Antibody recognition of an Xre type transcriptional regulator

The surface this antibody covers is a largely acidic patch of helices and connecting loops, interrupted by an arginine and a few nonpolar residues. It belongs to an Xre type transcriptional regulator from the Rhizobium/Agrobacterium group.

Target sequence: MSRVKDDPSGNAVDVSTLKALSFQERLAIGLRRLKAERGLSNKDLAEQLGVSEAYMSQVTRAMRDVKLSTLDKMQREWNVIIEDLLRVTEDDLSRIEALKAHRGKKKAPETTS

Starting antibody Fv: VH: QVQLVQSGAEVKKPGESVKVSCKASGYTFTDYFSHWVRQAPGQGLEWMGWINIQIGYIQYNEKFKGRVTITADKSTSTAYMELSSLRSEDTAVYYCARGKLALDYWGQGTTVTVSS VL: DIQMTQSPSSLSASVGDRVTITCKASQNVKSFLAWYQQKPGKAPKLLISSATSLQSGVPSRFSGSGSGTDFTLTISSLQPEDFATYFCQQSMSLPPTFGQGTKVEIK

Structure prediction before any mutation:
Amino acid sequence: MSRVKDDPSGNAVDVSTLKALSFQERLAIGLRRLKAERGLSNKDLAEQLGVSEAYMSQVTRAMRDVKLSTLDKMQREWNVIIEDLLRVTEDDLSRIEALKAHRGKKKAPETTS
Amino acid sequence: QVQLVQSGAEVKKPGESVKVSCKASGYTFTDYFSHWVRQAPGQGLEWMGWINIQIGYIQYNEKFKGRVTITADKSTSTAYMELSSLRSEDTAVYYCARGKLALDYWGQGTTVTVSS
Amino acid sequence: DIQMTQSPSSLSASVGDRVTITCKASQNVKSFLAWYQQKPGKAPKLLISSATSLQSGVPSRFSGSGSGTDFTLTISSLQPEDFATYFCQQSMSLPPTFGQGTKVEIK
Repeated sequence: MSRVKDDPSGNAVDVSTLKALSFQERLAIGLRRLKAERGLSNKDLAEQLGVSEAYMSQVTRAMRDVKLSTLDKMQREWNVIIEDLLRVTEDDLSRIEALKAHRGKKKAPETTS
Repeated sequence: QVQLVQSGAEVKKPGESVKVSCKASGYTFTDYFSHWVRQAPGQGLEWMGWINIQIGYIQYNEKFKGRVTITADKSTSTAYMELSSLRSEDTAVYYCARGKLALDYWGQGTTVTVSS
Repeated sequence: DIQMTQSPSSLSASVGDRVTITCKASQNVKSFLAWYQQKPGKAPKLLISSATSLQSGVPSRFSGSGSGTDFTLTISSLQPEDFATYFCQQSMSLPPTFGQGTKVEIK
């Protein structure tokens, strides 16, 4: 459906949503978007970047703080502009929800019977 | 069985547009990307772009500078590629293909001839 | 763009020969490399993905090796139906790019 010019649900997310997202979270959202857009697994991204799949899983779950030099490597190896990777828009709302759901499950389902 | 059936050959003049269709069958259309690849006479293969049908994301080869438009119709399992402002060097066989990193199934090809 | 260079550009061989085709990438493409076979008037057919993974239905006489920048497609015992042009393709970086092709002619 095309957007009308006065649609408040355009591509912008509100400022309060943006301020609530850490840069690890913005990176995780951007990586989830990149994976979806390019059809890549964590294994694929890890191999491209030269890191372990476990490392990539941690980054895509916002569980790891990366160095600025790692952002340089991401930009070079994945041919992305890091500012675009970190930019969160309304198109990312489902990814924000998925990240919140995943982190909620990190409090670990109890195996009780 | 997986099949990709493309529309028939086209003869065009410089400056016109062409739209090639690719009807998919034998698989869940939205589970795979549709790619477009062309092959000029006596030359190699050149990737034109893909569409991630599931989410509607499109990636183009920058070489075509906005002349290519890739779309898909989920209800008919058909992908489309439109190339505008045709030039004689656009004379080629145009293939659709399915895949993500590697292209595991290809259409039969559509010959587009651009001549004055 | 990553350039993919194949050698030789063409070769002639007899049935039963071992045939080796090489592909060199201008940049490290890790293992993101595929091989295709194309017969005259036909679409390419995927033979090998991820540098070494043989596609289902492809005869075991085809094998791929290499990583990084140097890759090889080997046909261990050439058959009459292997007359075709072979292409490599990298999928490490956008745009995916193809080698210029190697034509294999059967004597």

Numbering is sequential along each chain, and residues without a heavy-chain or light-chain label are the target's. The heavy chain covers Ala36 through Leu40, while the light chain meets Asp44, Glu47, Gln48 and Glu77. Structures and outcomes are computed rather than measured, with each change in binding reflecting how a structure prediction rates the interface. Every trial edits the best design so far, called the parent.

1. Heavy-chain F33P with light-chain F32I comes out far behind in the prediction. In the parent, the heavy-chain ring lies against Arg38 and Gly39, and the light-chain ring spans Asp44, Glu47 and Gln48. The variant has no reliable placement on the target, plausibly because both halves of the interface lose a broad, flat side chain.

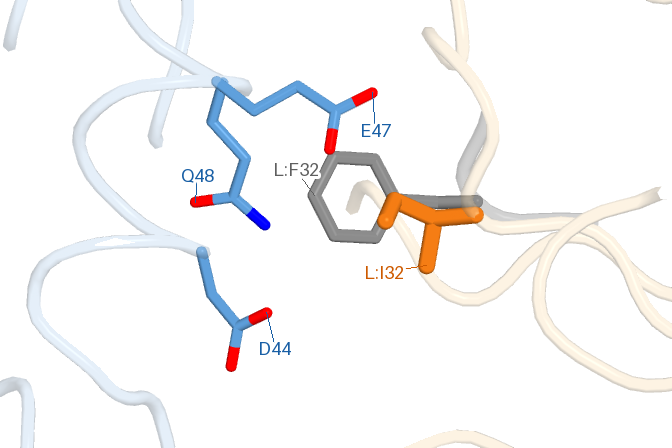
Light-chain F32I laid onto the parent's pose beside Asp44, Glu47 and Gln48, with the old side chain gray, the new one orange and target residues blue. The close-ups each come from a single predicted structure, whose polar contacts are dashed; the description keeps to bonds found in a majority of the models.

2. Light-chain M92Y reduces predicted binding. The flexible methionine fits against Gln48 and Glu77. A rigid ring may be harder to accommodate in this parent, but the variant's position is too uncertain to show why.

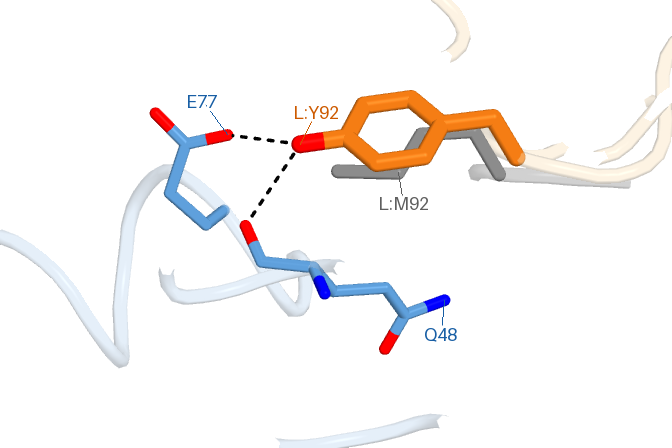
Light-chain M92Y with Gln48 and Glu77.

3. With light-chain K30R and F32Y, the modelled interaction gets much weaker. Both original side chains touch Gln48. Although the edits preserve charge and aromatic character, no dependable complex emerges, suggesting little tolerance for the larger cationic group, the added hydroxyl or their combination.

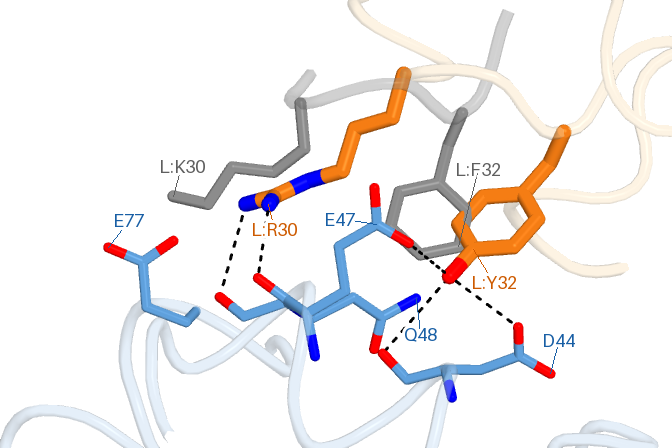
Light-chain K30R and F32Y with Asp44, Glu47, Gln48 and Glu77.

4. Light-chain S31N and F32Q greatly reduce predicted binding. The serine hydrogen-bonds to Glu47 through both backbone and side chain, and the phenylalanine rests on the same helix. Amides can also form hydrogen bonds, but the variant finds no settled pose, so polarity alone seems a poor substitute for that fit.

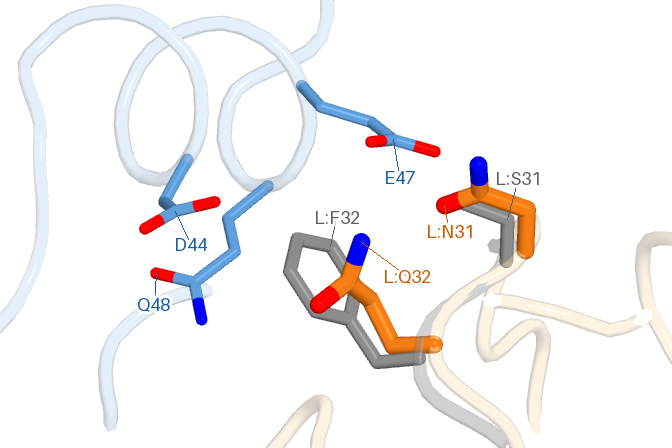
Light-chain S31N and F32Q laid onto the parent's pose, with Asp44, Glu47 and Gln48.

5. Heavy-chain F33S with light-chain L94W falls far behind in the prediction. One edit removes the ring over Arg38 and Gly39, and the other enlarges a leucine that only grazes Arg38 and Asn79. Without a trustworthy pose, lost packing and added crowding both remain possible causes.

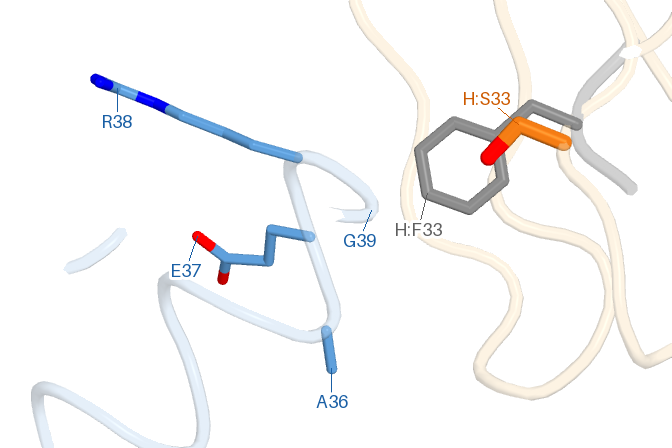
Heavy-chain F33S with Ala36, Glu37, Arg38 and Gly39.

6. Light-chain K30A and M92N make the modelled interaction much weaker. The parent's lysine and methionine both reach Gln48, and the methionine also meets Glu77. Shorter side chains may fail to span that distance, though the variant cannot be placed with confidence.

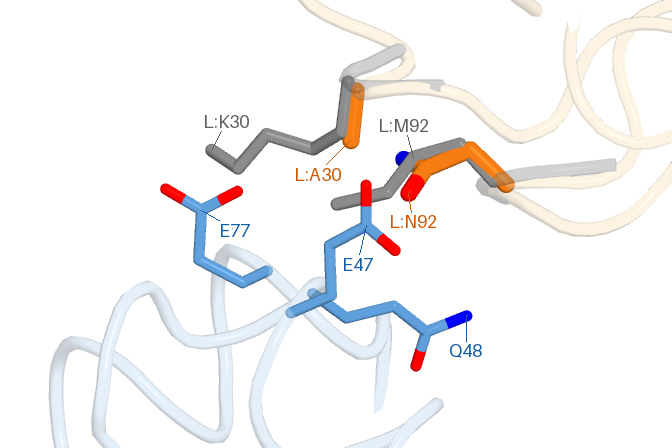
Light-chain K30A and M92N laid onto the parent's pose, with Glu47, Gln48 and Glu77.

7. Light-chain L94P comes out far ahead in the prediction. Where leucine only brushes the target, proline packs against Arg38. Its ring also restricts the backbone and may hold the third light-chain loop in a shape suited to this surface. The variant becomes the parent.

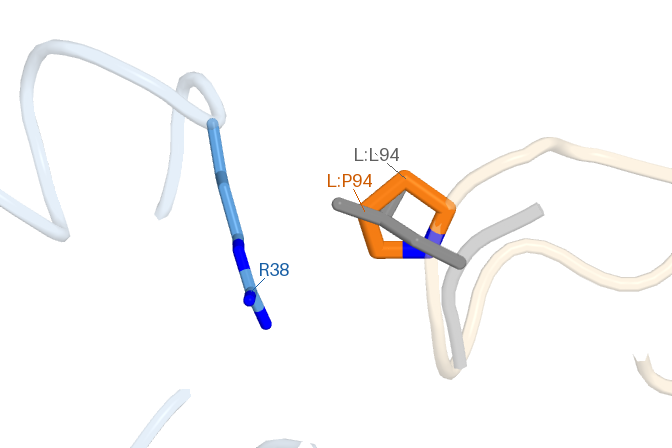
Light-chain L94P with Arg38.

8. Heavy-chain L101K with light-chain M92Y improves predicted binding. Lysine keeps the leucine's contact with Leu40 and adds packing and a salt bridge with Asp44, as suits a hydrocarbon stem with a charged tip. Tyrosine keeps the methionine's packing and backbone hydrogen bond to Gln48, and adds hydrogen bonds to the Gln48 backbone and to Glu77. Since M92Y alone falls behind in trial 2, either its new surroundings suit it or the lysine outweighs its cost. Both edits are carried forward.

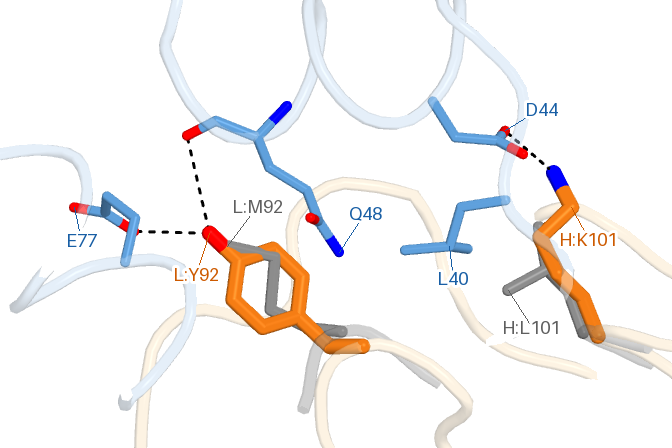
Heavy-chain L101K and light-chain M92Y with Leu40, Asp44, Gln48 and Glu77.

9. After heavy-chain K100Y and light-chain F32R, predicted binding is sharply reduced. The edits replace a lysine lying on Gly39 and the ring spanning Asp44, Glu47 and Gln48. Arginine might seem a natural partner for those acids, but no clear pose results, and its charge may not repay the packing disturbed at either site.

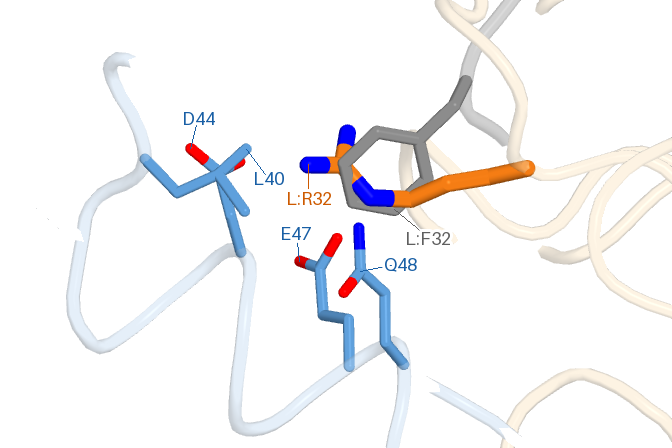
Light-chain F32R with Leu40, Asp44, Glu47 and Gln48.

10. Heavy-chain F33W and light-chain S93T weaken the modelled interaction. Tryptophan adds Ala36 to the phenylalanine's contacts with Glu37, Arg38 and Gly39, and threonine reaches Trp78. However, heavy-chain Trp50 loses a hydrogen bond to the Glu37 backbone, and heavy-chain Ile55 leaves Ala36. The larger ring may gain its contact at its neighbours' expense.

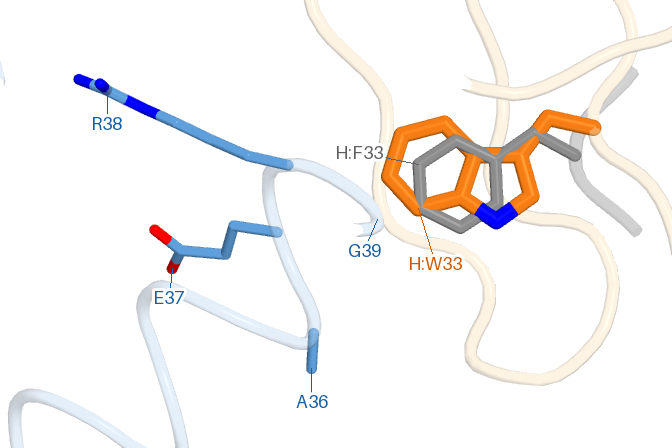
Heavy-chain F33W with Ala36, Glu37, Arg38 and Gly39.

11. Light-chain K30Y with P95M lands far behind in the prediction. In this parent the lysine rests on Glu47 and forms a salt bridge with Glu77, which tyrosine cannot reproduce. The proline makes no lasting target contact but may support the loop's shape. The variant's placement is too doubtful to separate these effects.

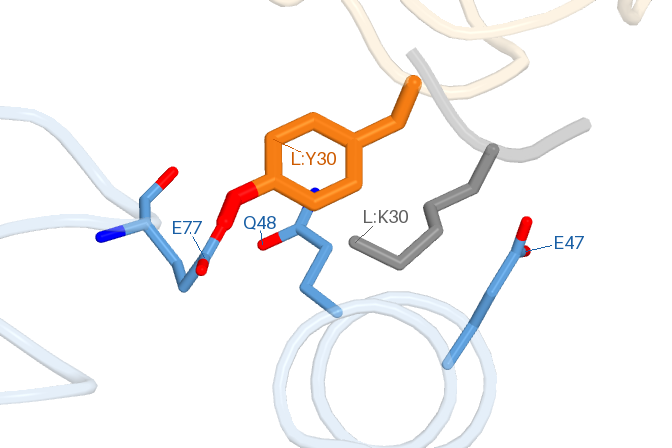
Light-chain K30Y with Glu47, Gln48 and Glu77.

12. With heavy-chain Y32H and light-chain S93N, the modelled interaction gets stronger. The serine scarcely reaches Arg38 and Asn79, whereas asparagine hydrogen-bonds to Arg38 and the Glu77 backbone and lies against Trp78. An amide suits these partners because it both accepts and donates hydrogen bonds. Heavy-chain position 32 has no steady contact before or after, so asparagine is the likelier contributor, though it is not tested alone. Both edits enter the parent.

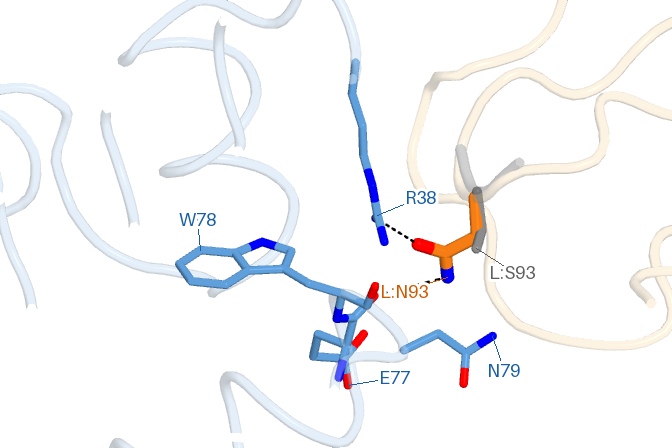
Light-chain S93N with Arg38, Glu77, Trp78 and Asn79.

13. Light-chain Y92H and N93V reduce predicted binding. Histidine still engages Gln48 but lacks the tyrosine's hydrogen bond to Glu77. Valine touches Asn79 and gives up the asparagine's links to Arg38, Glu77 and Trp78. New packing between light-chain Lys30 and Gln48 apparently does not make up for these losses.

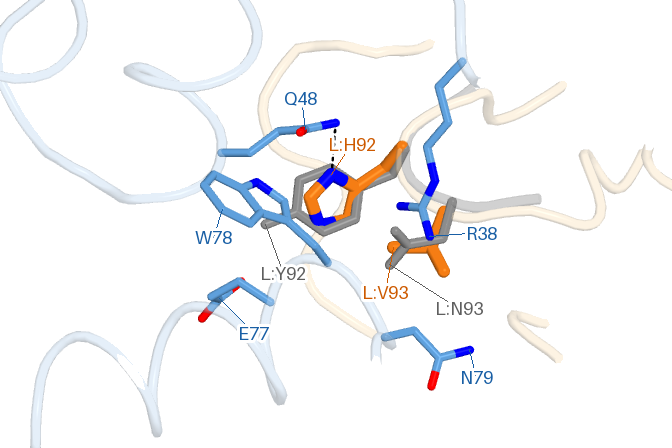
Light-chain Y92H and N93V with Arg38, Gln48, Glu77, Trp78 and Asn79.

14. Light-chain S31E and F32S leave the modelled interaction far weaker. Neither new residue keeps a steady contact with the target, perhaps because glutamate is repelled by Glu47 and serine is too small to cover the helix. Nearby packing changes too: heavy-chain Lys101 no longer lies against Leu40 and Asp44, and light-chain Lys30 trades Glu47 for Gln48.

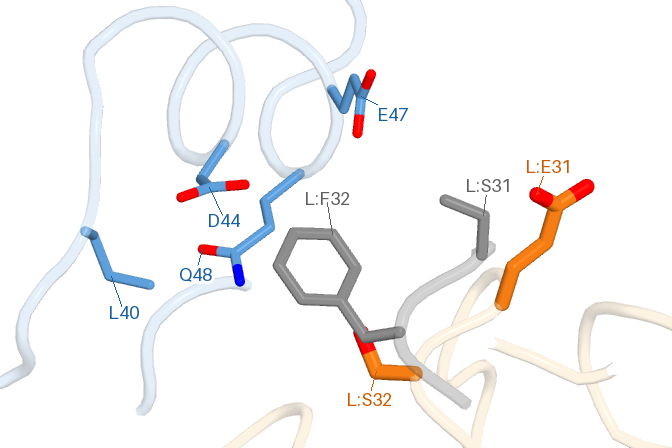
Light-chain S31E and F32S with Leu40, Asp44, Glu47 and Gln48.

15. Light-chain K30E greatly reduces predicted binding. Reversing the charge removes the salt bridge with Glu77 and puts a carboxylate close to Glu47. The antibody shifts, and light-chain Asn93 loses its packing on Trp78. As a single edit, this is the clearest sign that charge matters at this position.

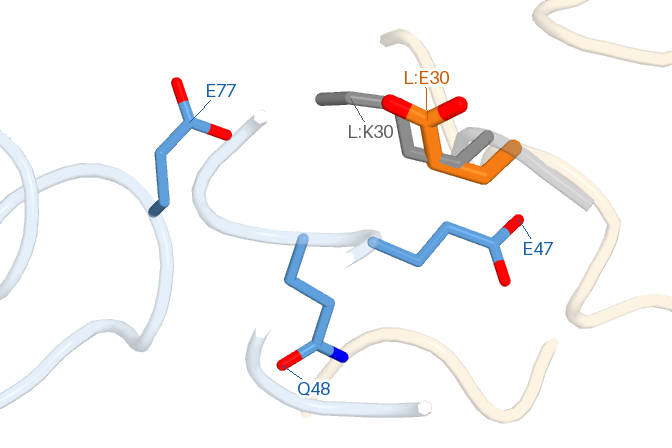
Light-chain K30E with Glu47, Gln48 and Glu77.

16. Heavy-chain F33E with light-chain Y92H comes out far behind in the prediction. Glutamate could in principle pair with Arg38, but it removes the ring covering Glu37 through Gly39 and brings like charge toward Glu37. Histidine may again forfeit the bond to Glu77, though there is no reliable pose to confirm either explanation.

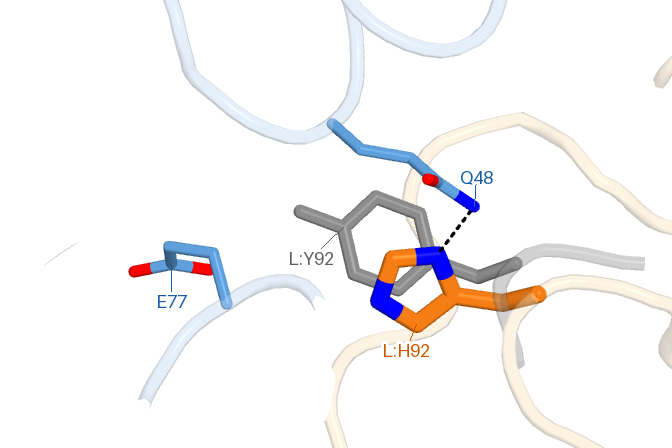
Light-chain Y92H with Gln48 and Glu77.

17. With heavy-chain N52E and light-chain P94W, the modelled interaction gets much weaker. The asparagine hydrogen-bonds to the Ala36 backbone, probably as a donor, a role that charged glutamate cannot fill. Tryptophan replaces the compact proline against Arg38. Either change could explain the uncertain placement that results.

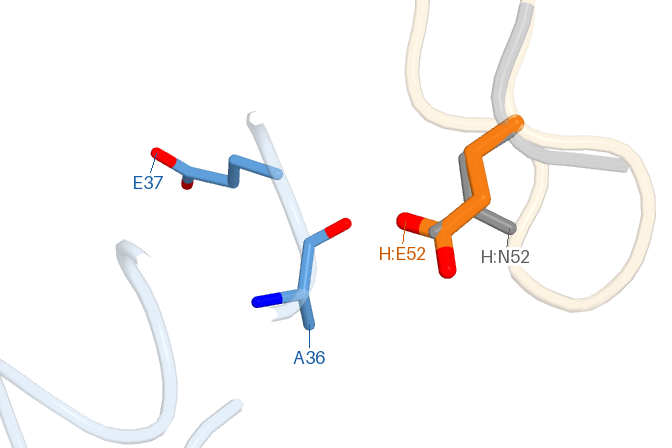
Heavy-chain N52E laid onto the parent's pose, with Ala36 and Glu37.

The best design is the one from trial 12, carrying heavy-chain Y32H and L101K and light-chain M92Y, S93N and L94P. Its interface is confidently modelled, and its predicted binding is greatly improved over the start.

Final antibody Fv: VH: QVQLVQSGAEVKKPGESVKVSCKASGYTFTDHFSHWVRQAPGQGLEWMGWINIQIGYIQYNEKFKGRVTITADKSTSTAYMELSSLRSEDTAVYYCARGKKALDYWGQGTTVTVSS VL: DIQMTQSPSSLSASVGDRVTITCKASQNVKSFLAWYQQKPGKAPKLLISSATSLQSGVPSRFSGSGSGTDFTLTISSLQPEDFATYFCQQSYNPPPTFGQGTKVEIK

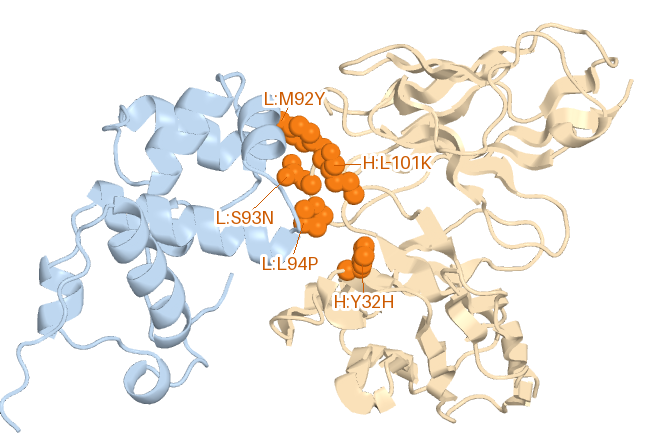
The final complex, with the target pale blue, the antibody pale orange and side chains that differ from the start as orange spheres.

The predictions favor a binder that meets this target's acids with well-placed lysines, at light-chain 30 for Glu77 and heavy-chain 101 for Asp44. They favor phenylalanine at heavy-chain 33, over Glu37 through Gly39, and at light-chain 32, over Asp44, Glu47 and Gln48. Every variant replacing either ring falls behind, although each also carries a second edit. Small hydrogen-bonding residues, light-chain Ser31 and heavy-chain Asn52, hold Glu47 and the Ala36 backbone.

In the third light-chain loop, the predictions most clearly favor proline at 94 against Arg38, accompanied by asparagine at 93 and tyrosine at 92 to hydrogen-bond with Arg38, Gln48 and Glu77. They disfavor negative charge near Glu47, the loss of those hydrogen bonds, and combinations that put a bulky tryptophan at heavy-chain 33 or light-chain 94.